Researcher: The starting design is an antibody Fv: VH: EVQLVQSGAEVKKPGDSLKISCKGSGYTFTNYRIGWVRQKPGKGLEWMGIISPGYSFIRYSPSSLGQVSISVDKSISTAYLQWSSLKASDTAMYYCARRLGNIRGGSGGRQFAYWGQGTLVTVSS VL: QSVLTQPPSVSAAPGQKVTISCSGSNSDIGYYYVSWYQQLPETAPKLLIYENNKRASGIPDRFSGSKSGTSATLGITGLQTGDEADYYCGTAKGAGFETVFGTGTKVTVL
Its target is 50S ribosomal protein L30e from a Candidatus Aenigmatarchaeota archaeon: MSIEKEIREAGKKKKLLIGSRVVIKALKNGKLKAVVYAKNCPEERIKDLNYYEKISKIKVIAFNGDSKRLGQVCGKPFNILMVGISK

The two are predicted to dock like this:
């Protein structure tokens, strides 16, 4: 199953968190099983996600598309750099 | 023209230190990640690790972590792979390779488009 | 650990077609673009195919790639003696910093 289909399914199940602030907060609280970031995500944020991937069981997934495409996959009219999928 | 030119072949003994180099030219060095790939005699390709040249990220494979160091010198567009104490099992061909896409996320991105010619490291008594 | 599985060898006569499979998982082939590399005897690997099915510069169209689910395939038509080489699939993993290679396939031209 593609990551786009997994994101859409998470949205339908109300398990999708949108936006860097919300995602990082949920990540720190251990509530996520996955984080997906857009290919134009700033390198320094990718560094932070790499840290969390190393210290926890969370999956960090580099989306093939940019933040415009990730926003479209989420059904939003705005660019999205990062989404989380809750446990 | 993108080129990766590696340092020459090495013949070493167990316990020796070694630093091999990979000089990039024909592109903006700091915009692309450089990986190291080893190939032991008669074996396949094994990814060892990768670095963003600004030293933002270094990621090692599990087998390379704690065994080698990856670094860069941006002023001379050069990446390094370094051992503090070589083992006979380190005998291999070592390649550096540059990813296709830049660090800001280009199309394709994560494939190794450009490869150095390889550095043969032989570690024997 | 993550391994992309390829057949150890394939062979065919000149002019024939060979296909090379690459089996992985959702977290590598499923999520990420697949690449293929050719390694001629005693040379560095060379990128053949990127983004599943796009040929790298200078690669003839008798080389093709495809991906379905968690598997990928390299096709070589019009097999030539110069195609005798090792072929590796490759893809990203995790946060996109990691690369995993296939086990490699030796193509022999009979």
């Amino acid at each position: 199953m593609s990551i786009e289909k997994e994101i859409r399914e998470a949205g339908k199940k109300k398990k999708l968190l949108i936006g860097s602030r919300v995602v990082i907060k949920a990540l720190k609280n251990g509530k996520l099983k996955a984080v997906v970031y857009a290919k134009n995500c700033p390198e320094e944020r990718i560094k932070d996600l790499n840290y969390y991937e190393k210290i926890s069981k969370i999956k960090v997934i580099a989306f093939n598309g940019d933040s415009k495409r990730l926003g479209q996959v989420c059904g939003k009219p705005f660019n999205i750099l990062m989404v989380g999928i809750s446990k | 023209e993108v080129q990766l030119v590696q340092s020459g072949a090495e013949v070493k003994k167990p316990g020796d230190s070694l630093k091999i180099s990979c000089k990039g030219s024909g592109y903006t060095f700091t915009n692309y990640r450089i990986g190291w790939v080893r190939q032991k005699p008669g074996k396949g390709l094994e990814w060892m690790g990768i670095i963003s040249p600004g030293y933002s990220f270094i990621r090692y494979s599990p087998s390379s972590l704690g065994q080698v160091s990856i670094s860069v010198d941006k002023s001379i567009s050069t990446a390094y792979l370094q051992w503090s104490s070589l083992k006979a099992s380190d005998t291999a061909m070592y390649y550096c390779a540059r990813r296709l896409g830049n660090i800001r996320g280009g199309s394709g991105g994560r494939q190794f488009a450009y490869w150095g010619q390889g550095t043969l490291v032989t570690v024997s008594s | 650990q993550s391994v992309l599985t390829q057949p150890p060898s394939v062979s065919a006569a000149p002019g024939q077609k060979v296909t090379i499979s690459c089996s992985g998982s959702n977290s590598d082939i499923g999520y990420y673009y697949v690449s293929w590399y050719q390694q001629l005897p005693e040379t560095a690997p060379k990128l053949l195919i990127y983004e599943n099915n796009k040929r790298a510069s200078g690669i003839p169209d008798r080389f093709s790639g495809s991906k379905s689910g968690t598997s990928a395939t390299l096709g070589i038509t019009g097999l030539q003696t110069g195609d005798e080489a090792d072929y590796y699939c490759g893809t990203a993993k995790g946060a996109g910093f990691e690369t995993v290679f296939g086990t490699g396939t030796k193509v022999t031209v009979l």
How does the design sit?

Modeller: All structures and binding effects here are computed, not measured. Binder residues carry HC for heavy chain or LC for light, numbered sequentially along each.

HC Arg33 and HC Arg59 form salt bridges with target Glu43 and Glu53, respectively. Between those helical positions, HC Phe57 and LC Phe97 cover target Ile46. LC Tyr31, Tyr32 and Tyr33 lie along target Ile61, Ala62 and Asn64, with LC Tyr31 also reaching the target's N-terminal helix.

Researcher: After LC Gly30 to Phe and LC Gly94 to Arg, does it bind more or less avidly?

Modeller: Far less avidly, the predictions suggest. LC Gly30 has no stable contact, while LC Gly94 grazes target Glu53, Val60 and Ala62. Arginine may crowd that spot, but the variant cannot be placed reliably, and neither change is isolated. The start remains the current lead.

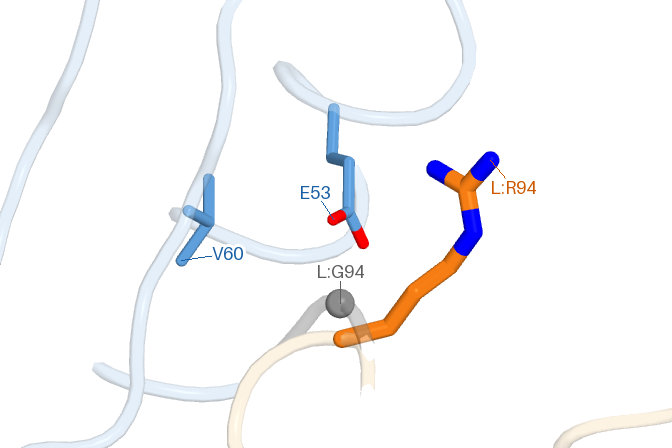
LC Gly94 to Arg, overlaid on the earlier pose, with the old residue gray, the new orange, and target Glu53 and Val60 blue. The close-ups each come from a single predicted structure, whose polar contacts are dashed; some don't hold up in repeat predictions, and the text doesn't count them.

Researcher: Do HC Ser52 to Tyr and HC Phe57 to Arg tend to improve or spoil binding?

Modeller: They tend to spoil predicted binding. In CDR-H2, HC Ser52 hydrogen-bonds to target Glu43, and HC Phe57 rests against target Ile46, Lys47 and Asn50. The new pose is uncertain, but tyrosine may be too large for serine's place, and arginine could repel the lysine. Neither is kept.

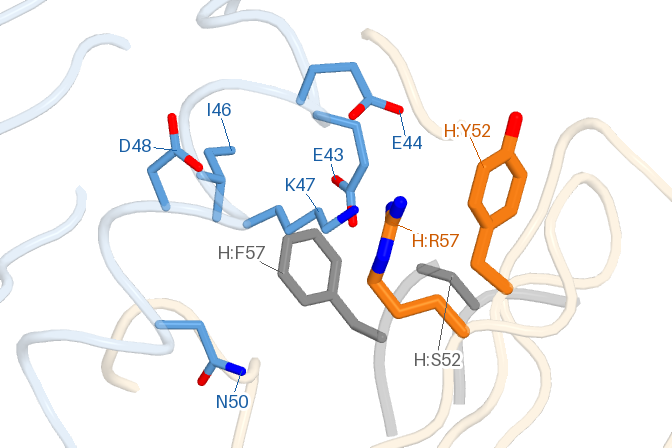
HC Ser52 to Tyr and HC Phe57 to Arg, with target Glu43, Ile46, Lys47 and Asn50.

Researcher: Is HC Phe57 to Tyr with LC Ala95 to Ser harmful or helpful?

Modeller: Helpful, by prediction, and the pair becomes the current lead. HC Tyr57 gives up target Ile46 but stays against Lys47 and Asn50. LC Ser95 keeps the backbone bond to target Tyr37, loses that to Glu53 and meets Val60. Both new hydroxyls hydrogen-bond to target Asn50, whose amide can donate and accept, and LC Tyr31 gains a bond to target Lys59. These bonds may explain the gain, though neither change earns the credit alone.

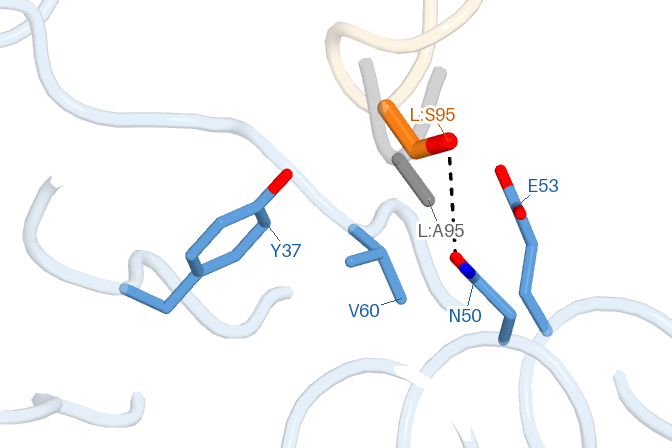
LC Ala95 to Ser, with target Tyr37, Asn50, Glu53 and Val60.

Researcher: Does HC Ile103 to Tyr with LC Asn26 to Phe help or hurt?

Modeller: It hurts predicted binding. HC position 103 makes only glancing contact either way. LC Phe26 leans on target Met1 but cannot make asparagine's hydrogen bond to its backbone. LC Tyr31 also loses its bond to target Lys59, and LC Tyr32 shifts from target Ala62 to Ile61. New backbone bonds elsewhere apparently fail to compensate.

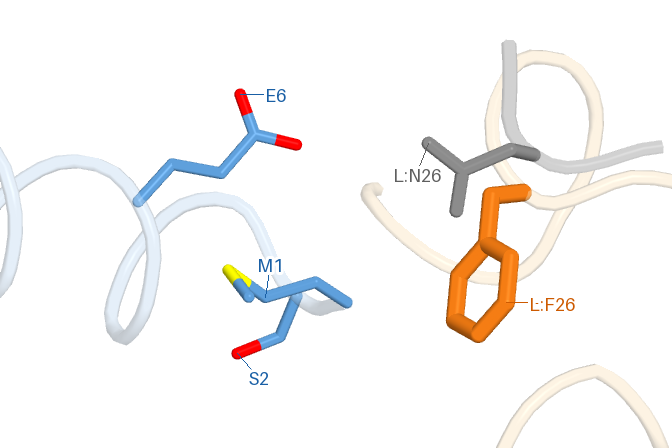
LC Asn26 to Phe, with target Met1, Ser2 and Glu6.

Researcher: After HC Gly105 to Glu, is binding more or less avid?

Modeller: Much less avid, as modelled. This CDR-H3 glycine brushes target Lys39 and Asn40. Glutamate only brushes the lysine, forming no salt bridge, and LC Tyr31 loses its bond to target Lys59. The loop may tolerate a long, charged side chain poorly here.

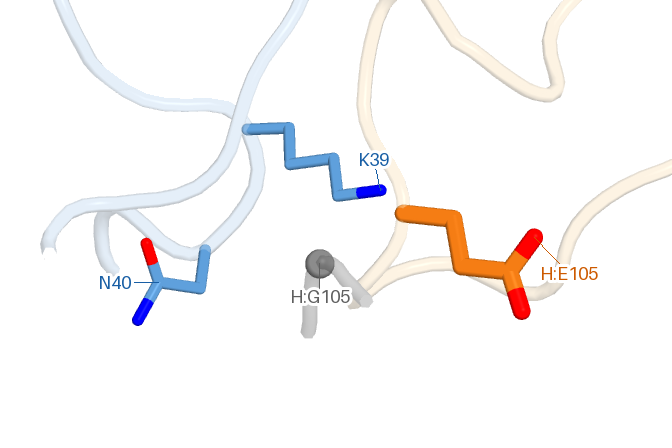
HC Gly105 to Glu, with target Lys39 and Asn40.

Researcher: Does HC Arg104 to Leu tend to improve or spoil binding?

Modeller: It is predicted to spoil it. Arginine grazes target Asn40, whereas leucine has no lasting contact, and HC Arg110 loses its bond to the backbone of target Phe63. A polar residue may suit this position better, perhaps through its effect on the loop.

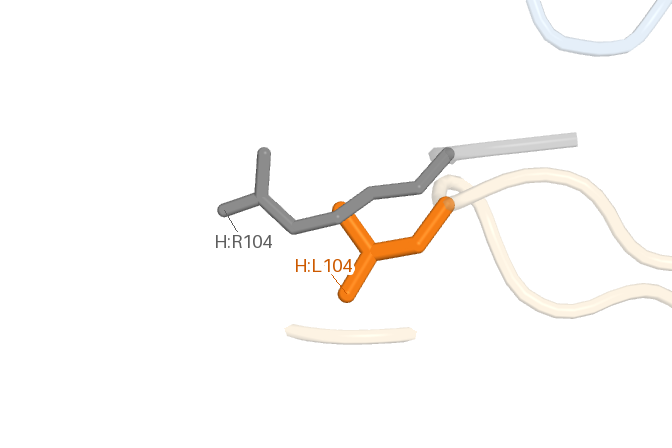
HC Arg104 to Leu, with no target residue near enough to draw.

Researcher: Is LC Gly30 to Ser with LC Ser95 to Met harmful or helpful?

Modeller: Very harmful, by prediction. LC position 30 stays marginal. LC Met95 keeps the backbone bond to target Tyr37 and spreads over Ile46, Leu49, Asn50, Glu53 and Val60. However, target Asn50 loses its bonds to LC Ser95 and HC Tyr57, and target Met1 its bond to LC Asn26. The extra packing seems a poor trade, though both changes could contribute.

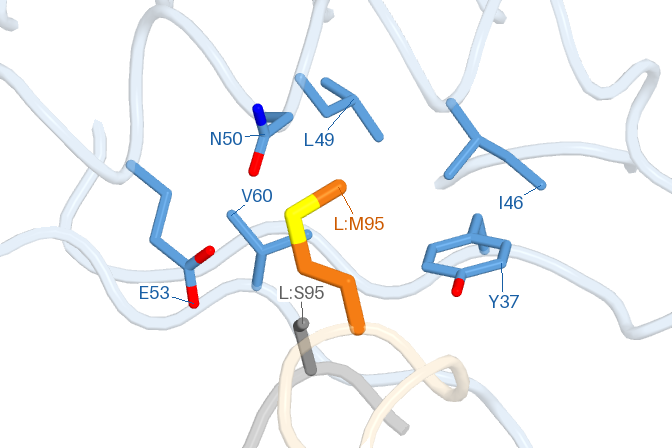
LC Ser95 to Met, with target Tyr37, Ile46, Leu49, Asn50, Glu53 and Val60.

Researcher: Does HC Arg104 to Gln help or hurt?

Modeller: Neither, as computed, so the current lead keeps arginine. Both residues just reach target Asn40. Taken with the leucine round, this suggests that polarity matters more here than positive charge.

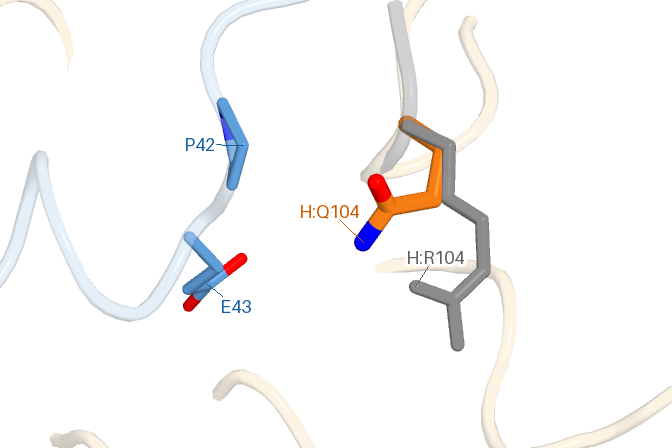
HC Arg104 to Gln, with target Pro42 and Glu43.

Researcher: After LC Gly96 to His, does the Fv bind more or less avidly?

Modeller: Far less avidly, in the prediction. This CDR-L3 glycine lightly touches target Tyr37 and Ala62, and no dependable pose emerges with histidine. There may be no room for a ring, or the loop may need glycine's backbone freedom.

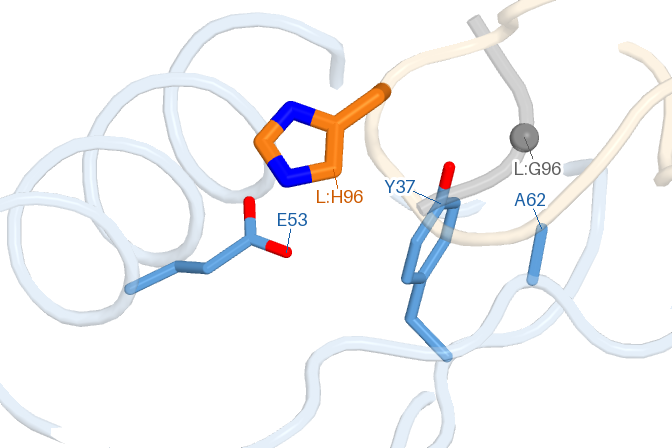
LC Gly96 to His, overlaid on the earlier pose, with target Tyr37, Glu53 and Ala62.

Researcher: Does HC Gly106 to Ser tend to improve or spoil binding?

Modeller: It tends to improve modelled binding, and joins the current lead. Where glycine skims target Lys39 and Asn40, serine makes a backbone hydrogen bond to Lys39 and settles against Asn40 and Asp66. A small polar residue plausibly suits these polar target loops.

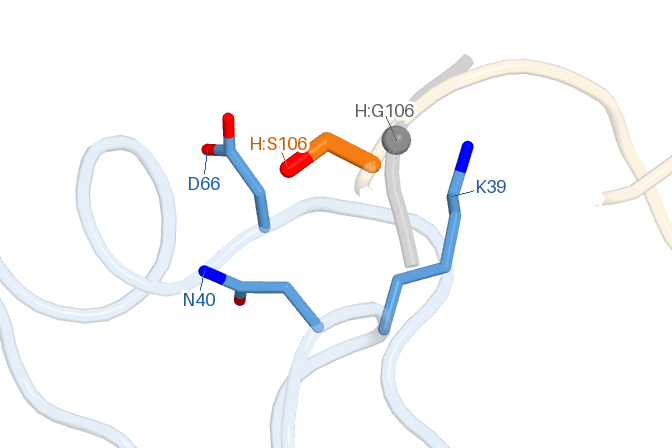
HC Gly106 to Ser, with target Lys39, Asn40 and Asp66.

Researcher: Is LC Tyr31 to Ile harmful or helpful?

Modeller: Very harmful to predicted binding. Tyrosine lies against target Ser2, Ile3, Glu6 and Ile61 and hydrogen-bonds to Glu6. Isoleucine retains only the backbone bond to target Asn64, and some heavy-chain packing on target Glu43 and Glu44 also goes. The site appears to need the ring's reach and its polar tip.

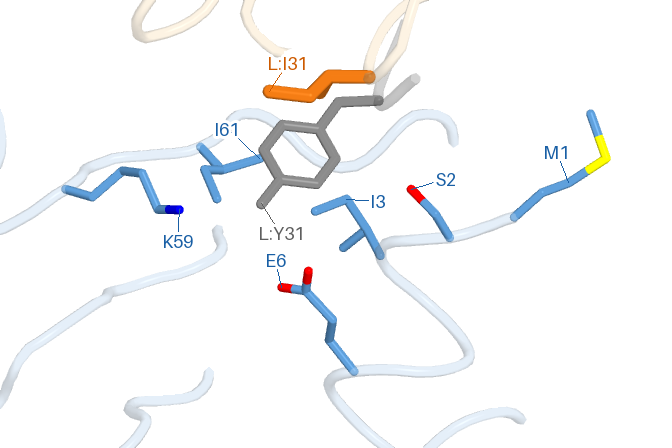
LC Tyr31 to Ile, with target Ser2, Ile3, Glu6, Lys59 and Ile61.

Researcher: Does HC Ser52 to Gly with HC Tyr55 to Ile help or hurt?

Modeller: It hurts greatly, as modelled. HC Gly52 lacks serine's bond to target Glu43. HC Ile55 still meets that glutamate but loses tyrosine's contact with target Glu44, and HC Arg110 loses its bond to target Phe63. Removing two hydroxyls probably suits this acidic patch poorly, though their shares are unknown.

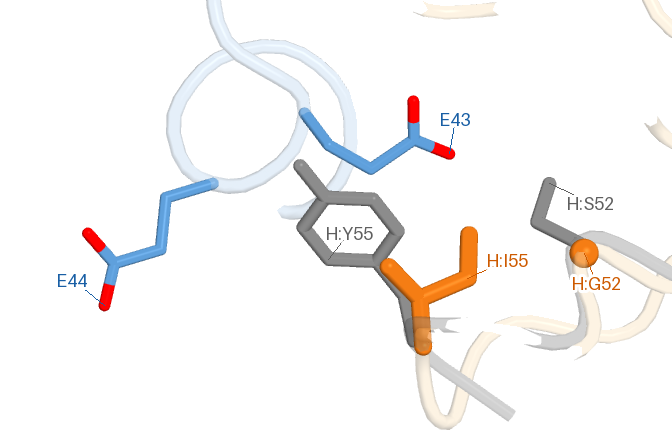
HC Ser52 to Gly and HC Tyr55 to Ile, with target Glu43 and Glu44.

Researcher: After HC Arg33 to Tyr and HC Gly108 to Ser, is binding more or less avid?

Modeller: Far less avid, the predictions suggest. HC Arg33 pairs with target Glu43, and the HC Gly108 backbone bonds to target Lys39. Neutral tyrosine cannot supply the salt bridge, a likely cost, but with two changes and no trustworthy pose the cause stays open.

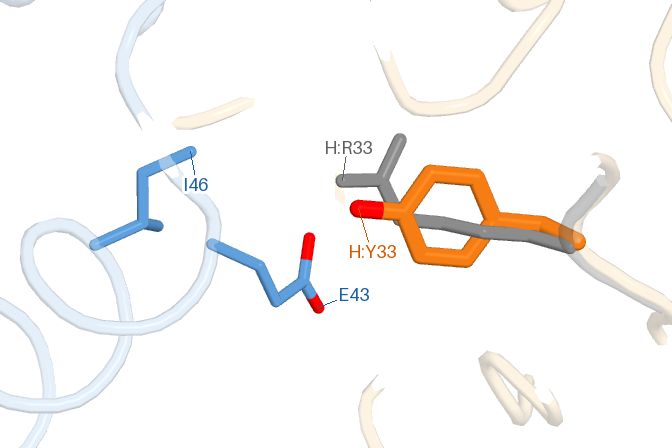
HC Arg33 to Tyr, overlaid on the earlier pose, with target Glu43 and Ile46.

Researcher: Do LC Gly94 to Asn and LC Gly96 to His tend to improve or spoil binding?

Modeller: They spoil predicted binding badly. Together the glycines skim target Tyr37 and the strand from Val60 to Ala62, while the variant's placement is unresolved. The histidine is already very damaging alone, so this round says little about asparagine.

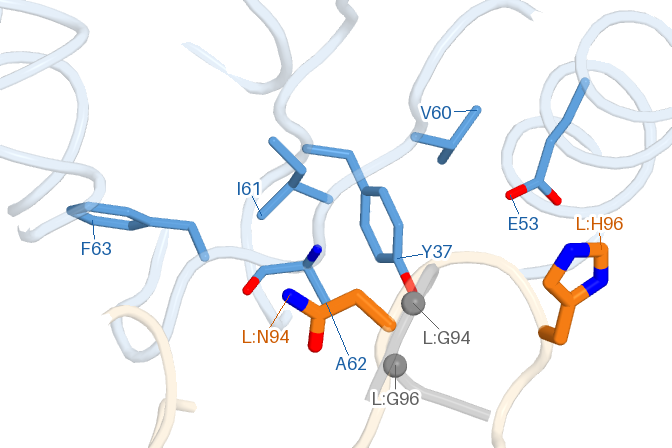
LC Gly94 to Asn and LC Gly96 to His, overlaid on the earlier pose, with target Tyr37, Glu53 and Val60 through Phe63.

Researcher: Are LC Tyr33 to Val, Gly94 to Glu, Gly96 to Ser and Phe97 to Gln together harmful or helpful?

Modeller: Very harmful, as computed. LC Tyr33 rests on target Asn64, and LC Phe97 on target Glu43 and Ile46. Losing both rings while enlarging both glycines may ruin the fit, but there is no reliable pose to show how.

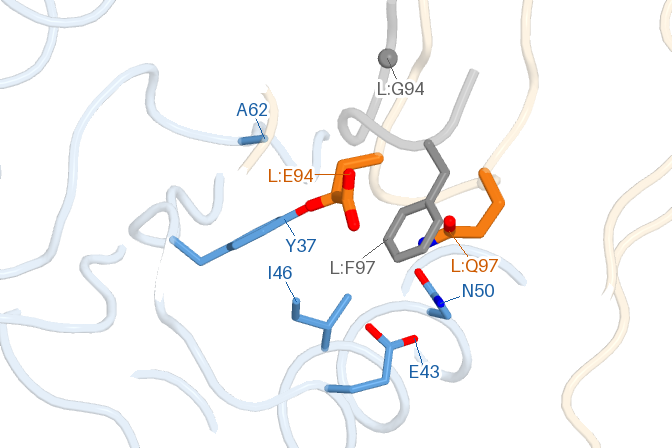
LC Phe97 to Gln and LC Gly94 to Glu, with target Tyr37, Glu43, Ile46, Asn50 and Ala62.

Researcher: Does LC Phe97 to Tyr help or hurt?

Modeller: Neither, by prediction, so phenylalanine stays. Tyrosine preserves the packing against target Glu43 and Ile46 and adds a hydrogen bond to Glu43. HC Ser106 gains one to target Asp66, but HC Arg59 loses its salt bridge to target Glu53. The effects may cancel.

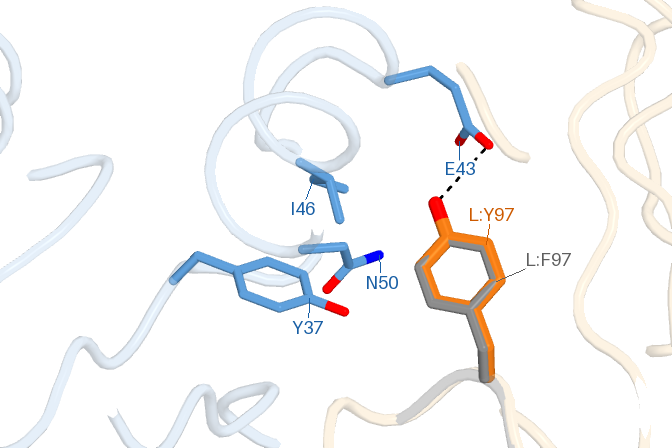
LC Phe97 to Tyr, with target Tyr37, Glu43, Ile46 and Asn50.

Researcher: After HC Gly105 to Ser, HC Ser106 to Gly, HC Arg110 to Asp and LC Ser95 to Thr, is binding more or less avid?

Modeller: More avid, as modelled, and all four enter the current lead. LC Thr95 keeps the backbone bond to target Tyr37 and packs against Glu53, giving up serine's bonds to Asn50 and Val60. HC position 105 still makes only faint contact, HC Gly106 loosens serine's hold on target Lys39, Asn40 and Asp66, and HC Asp110 drops arginine's contacts with target Ala62 and Phe63. These contacts do not explain the gain, and no single change can claim it.

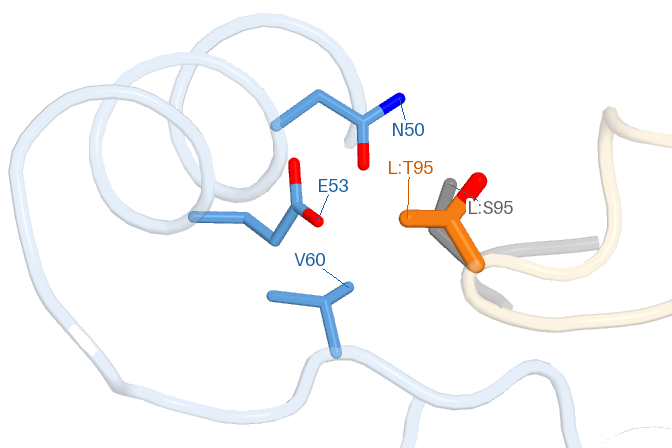
LC Ser95 to Thr, with target Asn50, Glu53 and Val60.

Researcher: Does HC Asn31 to Ser tend to improve or spoil binding?

Modeller: It seems to do neither in the prediction. Neither residue holds a contact with the target from this CDR-H1 position, which probably explains the indifference. Asparagine stays.

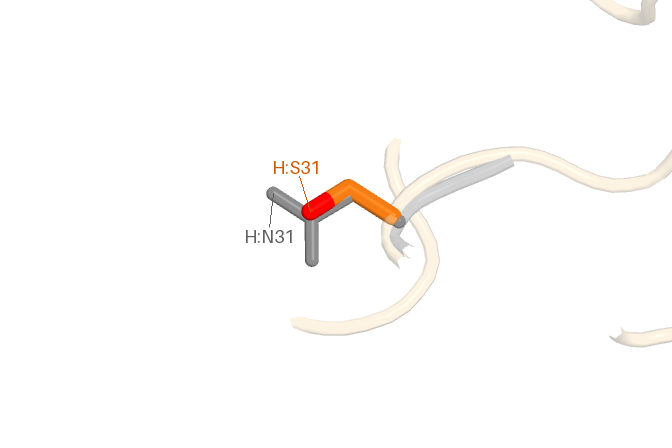
HC Asn31 to Ser, with no target residue near enough to draw.

Researcher: Which design is best overall?

Modeller: The one that differs from the start by HC Tyr57, HC Ser105, HC Asp110 and LC Thr95. It has a confidently modelled interface and far better predicted binding than the start: VH: EVQLVQSGAEVKKPGDSLKISCKGSGYTFTNYRIGWVRQKPGKGLEWMGIISPGYSYIRYSPSSLGQVSISVDKSISTAYLQWSSLKASDTAMYYCARRLGNIRSGSGGDQFAYWGQGTLVTVSS VL: QSVLTQPPSVSAAPGQKVTISCSGSNSDIGYYYVSWYQQLPETAPKLLIYENNKRASGIPDRFSGSKSGTSATLGITGLQTGDEADYYCGTAKGTGFETVFGTGTKVTVL

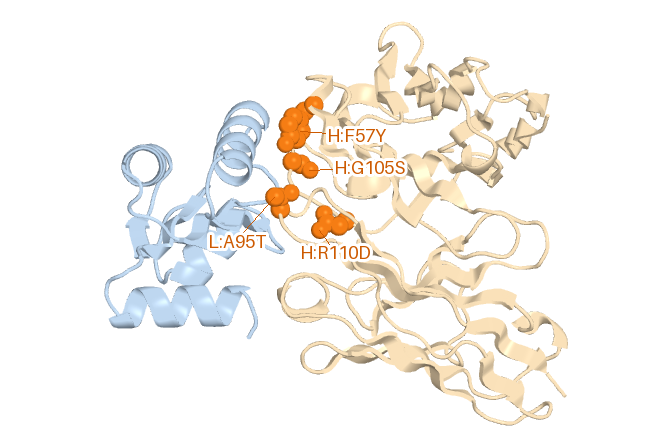
The whole final complex, target pale blue and binder pale orange, with side chains that differ from the start as orange spheres.

Researcher: What does this target want from a binder?

Modeller: The predictions favor arginines at HC 33 and 59 facing target Glu43 and Glu53, with a small hydrogen-bonding serine at HC 52. Aromatics supply much of the packing: HC Tyr55 on target Glu43, HC Tyr57 on target Lys47 and Asn50, and phenylalanine or tyrosine at LC 97 on target Ile46.

LC Tyr31 has particularly clear support, spanning the target's N-terminal helix and Ile61, while LC Tyr32 and Tyr33 cover target Ala62 and Asn64. The favored designs also have serine or threonine at LC 95 between two glycines, a polar residue at HC 104, and small residues at HC 105 and 106.

The predictions argue against bulk at LC 94 through 96, glutamate at HC 105, leucine at HC 104, removing the partners of target Glu43, and trading hydrogen bonds for hydrophobic contact alone.